# Mutating a minibinder against antibiotic biosynthesis monooxygenase

The target is an antibiotic biosynthesis monooxygenase from Pseudomonadota.

Target sequence: MIFAEMDYPESYSDFHNELKMHLSGYFQRLESGLQGDSWFWIHEQEGKVAIDTFTSMKHQVKAPSSGPHVQKVIQVLQARYKVKVYAEPLPEGHEAHQA

Starting binder sequence: NNISKKLGKELKKELAEALVVGFGGNPTKDQKKMIKKLADSLVKNLANGKKDVAVQQVENIIIRVKEKMPLTKEQLKEFDALAEKLLKKVKKVQ

In silico complex, binder last:
């Protein structure tokens, strides 16, 4: 499910390292890569939260279900960046609203 | 060393075919752009002798499609076949 989407003016490739540095300040179990898309996997006790561009040109916050770990990730992102939080989680593969 | 232009085009086509299926058969405009970026990155890593990175990239794509994309059993079976064929080719690159 997709819970949120980031809104930044850069391309995701140019944004990747700044986002990595920010997330590294808050999460100890962080994996990341820039291999065509930009992806981050945050491993919390409640489960994995993904922040990636796999299905969109801007980073989206993804998890199997909602929970305090997903809200924490969103709050960490909102501390520095503009984030559109969806009122209802979207299924992965659903295109973000363009209009 | 560089991979041949023919092999590079073949790998890009095969990854794109797999990801079209992996994204549900009708990829969005952004998904089409992402397919191109993933395909270009795969061939660039192989051309730079980074075979292990290229293998990991394909393996991670397989995991993410199978775990997170809302595909039917038939779509997953088709994706698996295309992706495993691609992965074998990438592993055989010298």
């Amino acid at each position: 499910m997709i819970f949120a989407e980031m809104d930044y003016p850069e391309s995701y490739s140019d944004f990747h390292n700044e986002l990595k540095m920010h997330l590294s300040g808050y999460f100890q179990r962080l994996e990341s890569g820039l291999q065509g898309d930009s992806w981050f996997w945050i491993h919390e006790q409640e489960g994995k939260v993904a922040i990636d561009t796999f299905t969109s040109m801007k980073h989206q916050v993804k998890a199997p279900s909602s929970g305090p770990h997903v809200q924490k990730v969103i709050q960490v992102l909102q501390a520095r960046y503009k984030v559109k939080v969806y009122a209802e989680p979207l299924p992965e593969g659903h295109e973000a609203h363009q209009a | 060393n560089n991979i041949s232009k023919k092999l590079g085009k073949e790998l890009k086509k095969e990854l794109a075919e797999a990801l079209v299926v992996g994204f549900g058969g009708n990829p969005t405009k952004d998904q089409k752009k992402m397919i191109k970026k993933l395909a270009d990155s795969l061939v660039k890593n192989l051309a730079n002798g980074k075979k292990d990175v290229a293998v990991q990239q394909v393996e991670n794509i397989i995991i993410r499609v199978k775990e997170k994309m809302p595909l039917t059993k038939e779509q997953l079976k088709e994706f698996d076949a295309l992706a495993e064929k691609l992965l074998k080719k990438v592993k055989k690159v010298q």

All structures and binding outcomes here are computed predictions, not measurements.

## Q31E/M69F

Binder Gln31, in helix 2, rests against target Thr55, and binder Met69, in a loop, contacts target Thr55 and Glu92. Next to the starting design, this variant is predicted to bind better and becomes the current lead.

Glu31 keeps its contact, while Phe69 adds target Phe54 and Gly93. The aromatic ring may fill this space better, although neither mutation is tested alone.

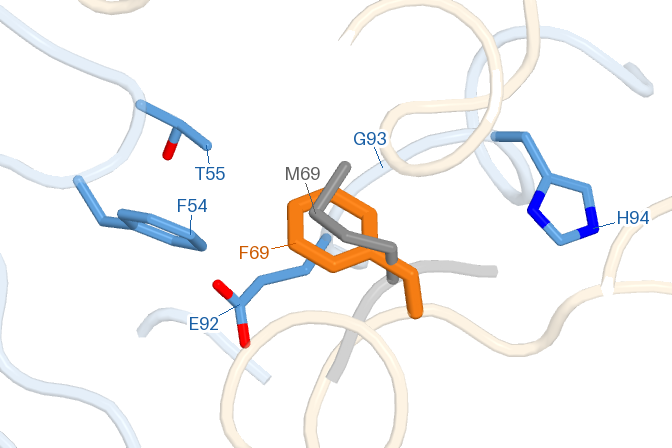
M69F near target Phe54, Thr55, Glu92 and Gly93, with the old side chain gray, the new orange and target residues blue. These views use one predicted model apiece and draw its polar contacts as dashes; the text follows the consensus of the predictions, so the two can differ.

## E31K/N60E

Binder Glu31 contacts target Thr55, while Asn60 in helix 3 grazes target Gln35, Trp39 and Trp41. Predicted binding under E31K/N60E is greatly impaired.

Lys31 still reaches Thr55, Glu60 remains marginal, and binder Asp30 loses target Ser56. These small differences do not explain so large a loss, though the altered charges may contribute.

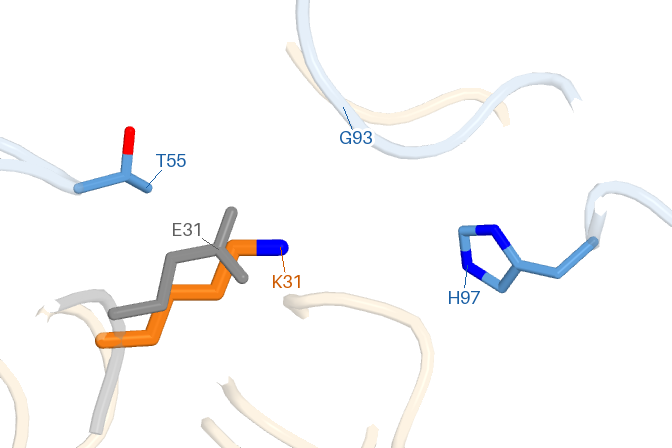
E31K near target Thr55, Gly93 and His97.

## R64W/L71F

Binder Arg64, in helix 3, forms salt bridges with target Asp37 and Asp52 and lies against Trp39, Trp41 and Phe54. Binder Leu71 has no stable target contact. The resulting variant is modelled as a far looser binder than the current lead.

No reliable binding pose emerges. Tryptophan offers packing surface but cannot pair with the aspartates' charges, a plausible cause.

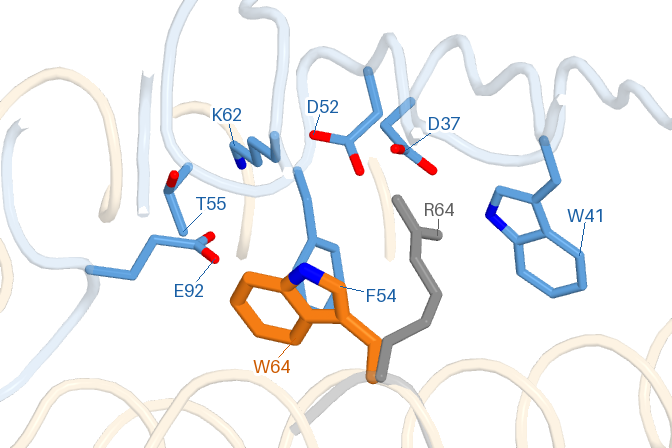
R64W overlaid on the earlier pose, near target Asp37, Trp41, Asp52 and Phe54.

## F23E/F69V

Binder Phe23, in helix 1, and Phe69 both contact target Phe54 and Thr55, with Phe69 also reaching Glu92 and Gly93. F23E/F69V is expected to impair binding severely.

The binder cannot be placed with confidence. Exchanging two rings for a carboxylate and a short branch likely strips hydrophobic cover from target Phe54.

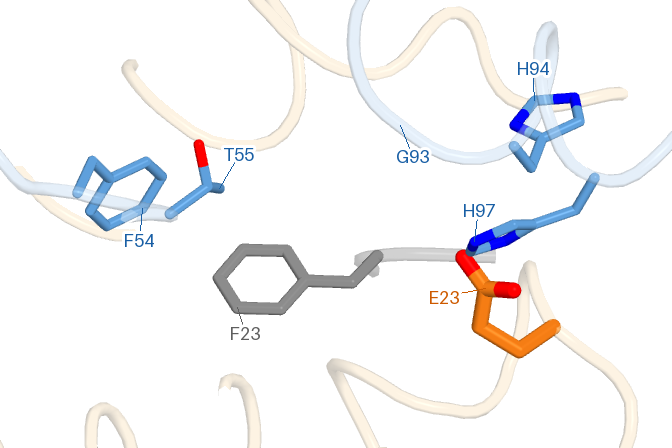
F23E overlaid on the earlier pose, near target Phe54 and Thr55.

## L38R/R64A

Binder Leu38, in helix 2, sits against target Gly36, Asp37 and Phe54, while Arg64 bridges the target's two aspartates. This variant shows a large computed loss in affinity.

Its pose is uncertain. An arginine at position 38 apparently cannot replace the one removed, and may itself crowd the site.

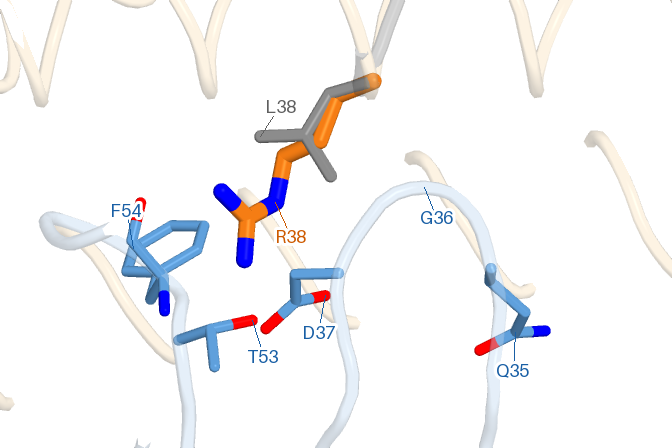
L38R overlaid on the earlier pose, near target Gly36, Asp37 and Phe54.

## N1S/P70N

The binder's terminal Asn1 makes no lasting target contact, and its loop residue Pro70 touches target Glu95. With N1S/P70N, the current lead is predicted to be outperformed, so both mutations carry forward.

Ser1 stays uninvolved, and Asn70 only brushes target Ala99. The contacts do not explain the gain; removing proline might let the loop settle differently.

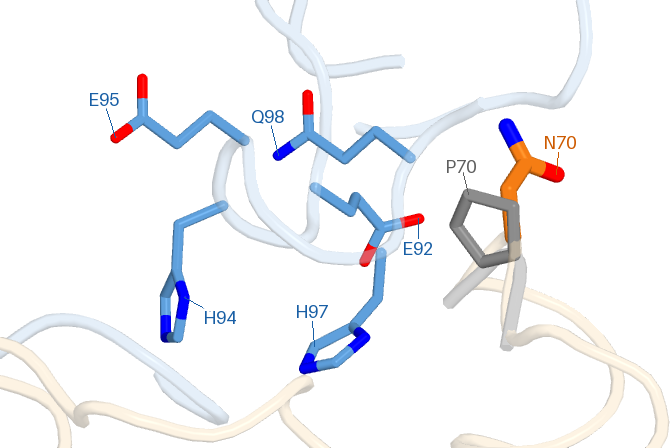
P70N near target Glu92, His94 and Glu95.

## G25Q/V53T

Binder Gly25, in a loop, hydrogen-bonds through its backbone to target His94, and Val53 in helix 3 grazes target Gln35. Next to the current lead, this variant is predicted to bind worse.

Gln25 loses that bond, while Thr53 stays peripheral. Glycine allows backbone angles that glutamine disfavors, so the loop may no longer turn suitably.

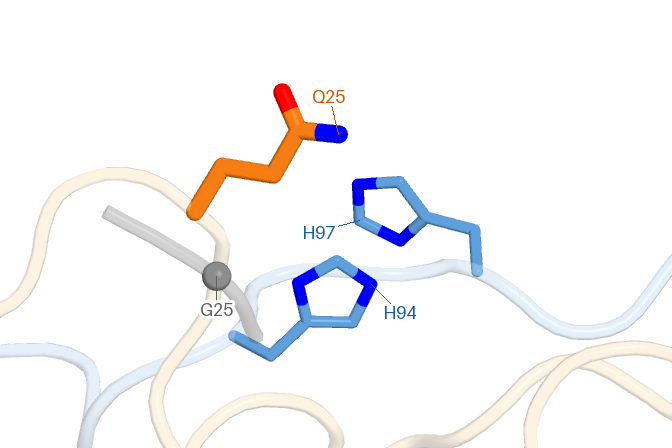
G25Q near target His94 and His97.

## N26D/K37L

Binder Asn26, in the same loop, also makes a backbone hydrogen bond to target His94. Binder Lys37, in helix 2, skims target Tyr12, Gly36 and Met57. Modelled binding under N26D/K37L is impaired.

Leu37 packs more closely against Tyr12 and Met57, but Asp26 loses the hydrogen bond, and binder Met34 loses target Thr55 and Ser56. The added packing seems insufficient compensation.

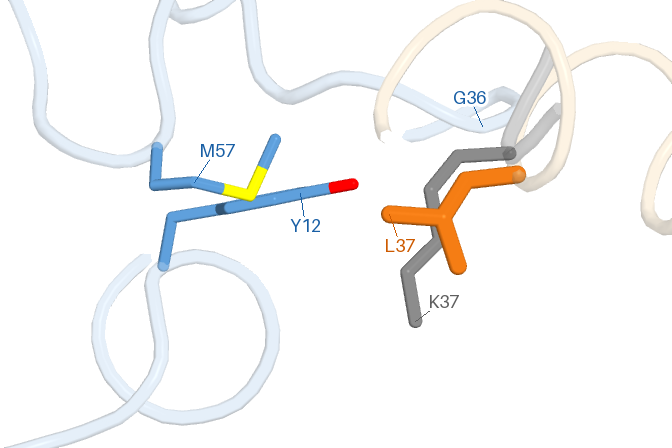
K37L near target Tyr12, Gly36 and Met57.

## F23Q/P27Q

Binder Phe23 covers target Phe54 and Thr55, and its backbone hydrogen-bonds to target His94, which binder Pro27 lightly touches. F23Q/P27Q yields a far looser predicted binder than the current lead.

There is no dependable pose. Both polar replacements of Phe23 accompany large losses, suggesting a need for hydrophobic surface, though losing proline's rigidity could also matter.

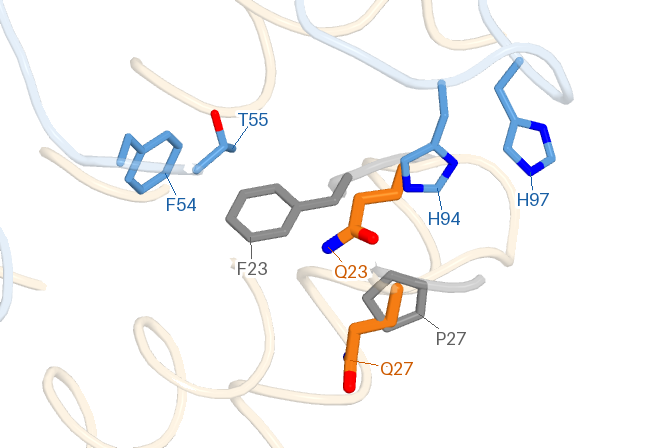
F23Q/P27Q overlaid on the earlier pose, near target Phe54, Thr55 and His94.

## M34K/N70F

Binder Met34, in helix 2, nestles among target Tyr12, Asp37 and Phe54 through Met57, while Asn70 brushes target Ala99. M34K/N70F is expected to impair binding.

Lys34 hydrogen-bonds to target Tyr12 and the backbones of Gly36 and Thr53, but gives up Ser56 and Met57. Phe70 merely grazes target Glu95. The new bonds may not repay the cost of removing water from a charged amine.

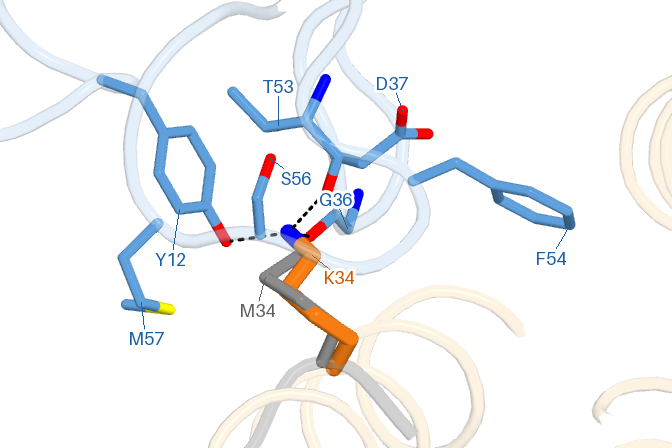
M34K near target Tyr12, Gly36, Asp37 and Thr53.

## Q56L/R64I

In helix 3, binder Gln56 scarcely reaches target Gln35, whereas Arg64 engages the target's aspartates and aromatic rings. The computed result is a large loss in affinity.

No convincing pose is found. Isoleucine lacks arginine's reach and charge, which seems a likelier cause than the peripheral Q56L.

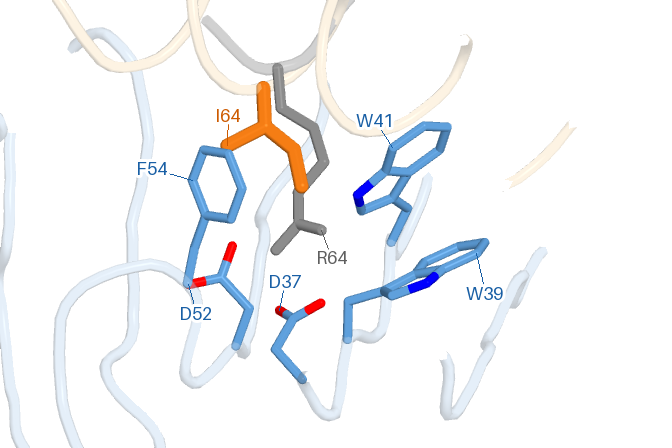
R64I overlaid on the earlier pose, near target Asp37, Trp39, Trp41 and Asp52.

## L19F/E31D

Binder Leu19, in helix 1, just reaches target Phe54. Binder Glu31 contacts target Thr55 and now hydrogen-bonds to His94. If L19F/E31D goes ahead, the current lead is predicted to remain much the better binder.

The pose is unresolved. Aspartate may be too short to reach His94, or the bulkier Phe19 may disturb packing between the binder's helices.

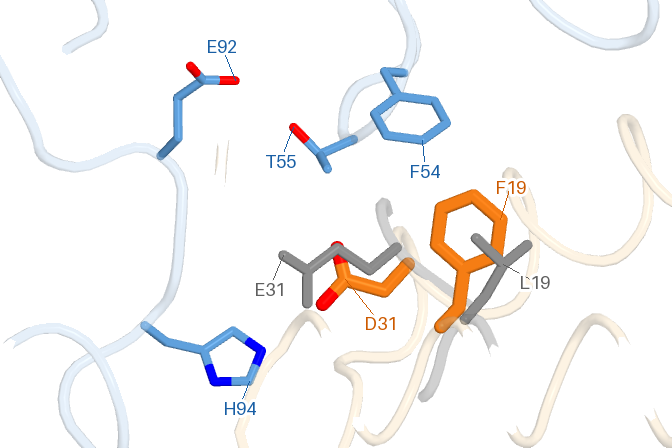
L19F/E31D overlaid on the earlier pose, near target Phe54, Thr55 and His94.

## R64L/K68A

Binder Arg64 pairs with target Asp37 and Asp52, and Lys68, one helical turn later, leans on target Glu92. Next to the current lead, this variant is modelled to bind far worse.

Again the binder has no trustworthy placement. Every Arg64 replacement shares this result, implicating its salt bridges, although each comes with a second mutation.

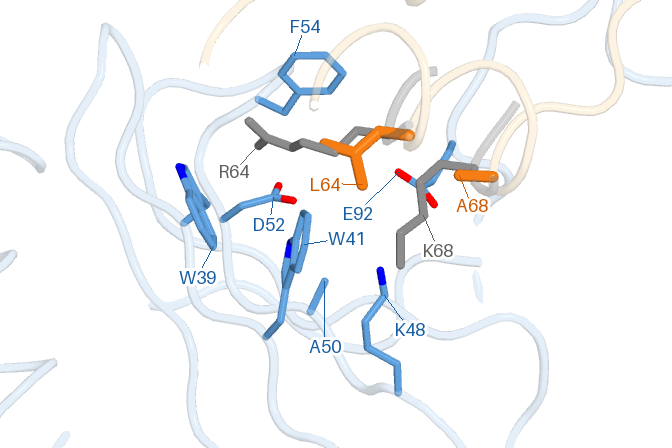
R64L/K68A overlaid on the earlier pose, near target Trp41, Asp52, Phe54 and Glu92.

## D30N/E67Y

Binder Asp30, in helix 2, contacts target Ser56, and Glu67, in helix 3, forms a salt bridge with target Lys48. Predicted binding under D30N/E67Y is severely impaired.

Asn30 makes only glancing contacts, and Tyr67 makes none that persist. Binder Lys68 leaves target Glu92 and lies near Lys48, so repulsion plausibly replaces attraction.

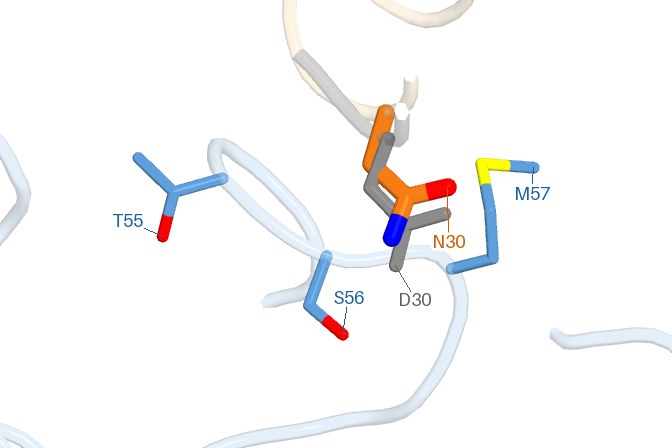
D30N near target Thr55, Ser56 and Met57.

## M34E/F69L

Binder Met34 fills the space between target Tyr12, Asp37 and the Phe54 loop, while Phe69 contacts target Phe54, Glu92 and Gly93. The resulting binder is predicted to be far looser than the current lead.

Its position cannot be assigned reliably. Glu34 would bring negative charge beside target Asp37, and Leu69 offers less surface than a ring; either could contribute.

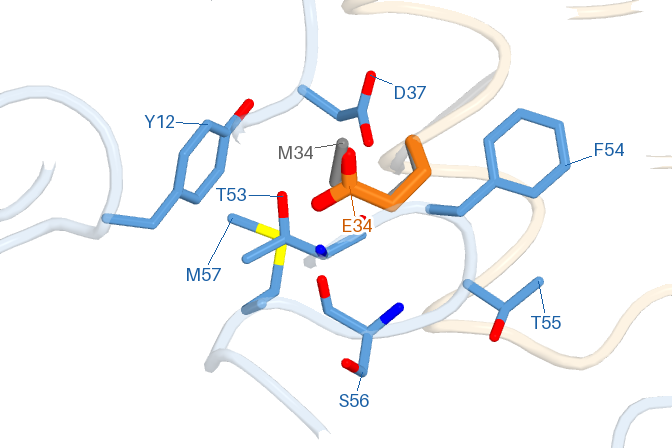
M34E overlaid on the earlier pose, near target Tyr12, Asp37 and Phe54.

## L38H/K68Y

Binder Leu38 touches target Gly36, Asp37 and Phe54, and Lys68 touches target Glu92. L38H/K68Y is expected to improve binding, and this variant becomes the current lead.

His38 retains Asp37 and Phe54 and hydrogen-bonds to the latter's backbone. Tyr68 hydrogen-bonds to target Asp52 and packs against it, Phe54, Lys62 and Glu92. Both rings combine packing with a polar bond, which likely suits this mixed aromatic and acidic surface, but their contributions cannot be separated here.

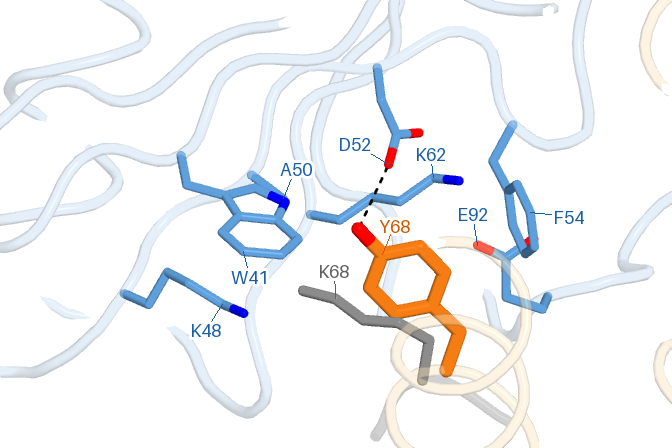
K68Y near target Asp52, Phe54, Lys62 and Glu92.

## T28Y/Y68H

Binder Thr28, in a loop, rests on target Glu95, while Tyr68 bonds to target Asp52 and contacts Phe54, Lys62 and Glu92. This variant shows a large predicted loss in affinity.

The pose shifts. Tyr28 has no stable contact, and His68 engages only Glu92, with a hydrogen bond. Binder Glu31 and Arg64 lose target Thr55 and Trp39, respectively. Histidine may be too short to reach Asp52, though T28Y could also drive the shift.

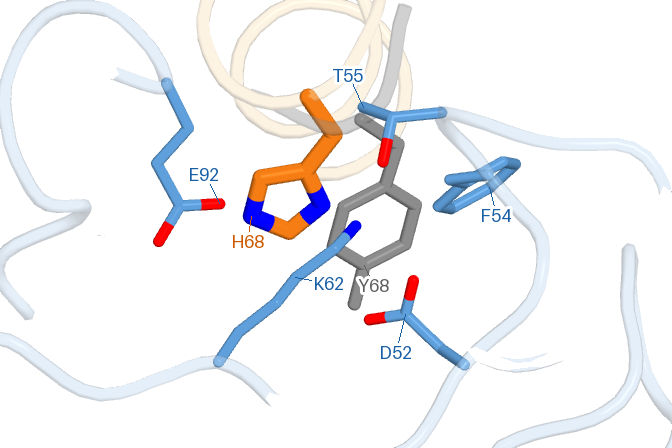
Y68H with the old binder overlaid on the new pose, near target Asp52, Phe54 and Glu92.

## What this target wants from a binder

The best design carries N1S/Q31E/L38H/K68Y/M69F/P70N. It is predicted to bind far better than the starting design, with a confidently modelled interface.

Final sequence: SNISKKLGKELKKELAEALVVGFGGNPTKDEKKMIKKHADSLVKNLANGKKDVAVQQVENIIIRVKEYFNLTKEQLKEFDALAEKLLKKVKKVQ

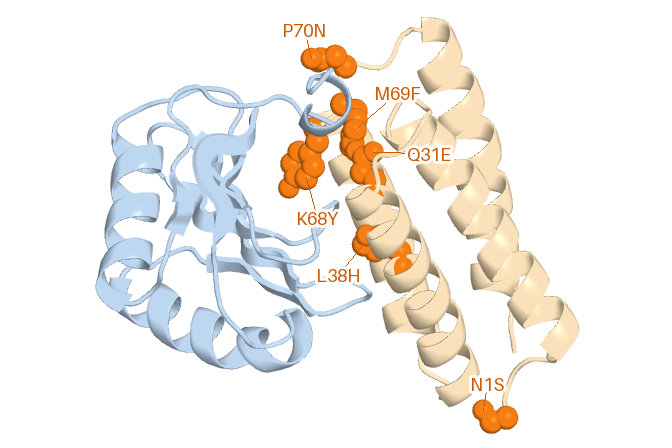
The final complex, with the target pale blue, the binder pale orange and side chains that differ from the start as orange spheres.

The predictions favor a hydrophobic enclosure around target Phe54 and its loop, built from binder Phe23, Met34, Ile61, Val65 and Phe69. Beside it, they favor arginine at binder position 64 to pair with target Asp37 and Asp52, and glutamate at 67 to meet target Lys48. Rings that also hydrogen-bond suit binder positions 38 and 68: histidine for the target's Phe54 backbone, and tyrosine for its Asp52. Keeping binder Glu31 against target Thr55, and preserving the binder's Gly25–Asn26 loop, also appears favorable.

Because the mutations come in pairs, these individual preferences remain inferences. With that caution, the predictions argue against replacing binder Arg64, putting a polar residue at 23 or a charge at 34, shrinking the rings at 68 and 69, or removing the acid at 67.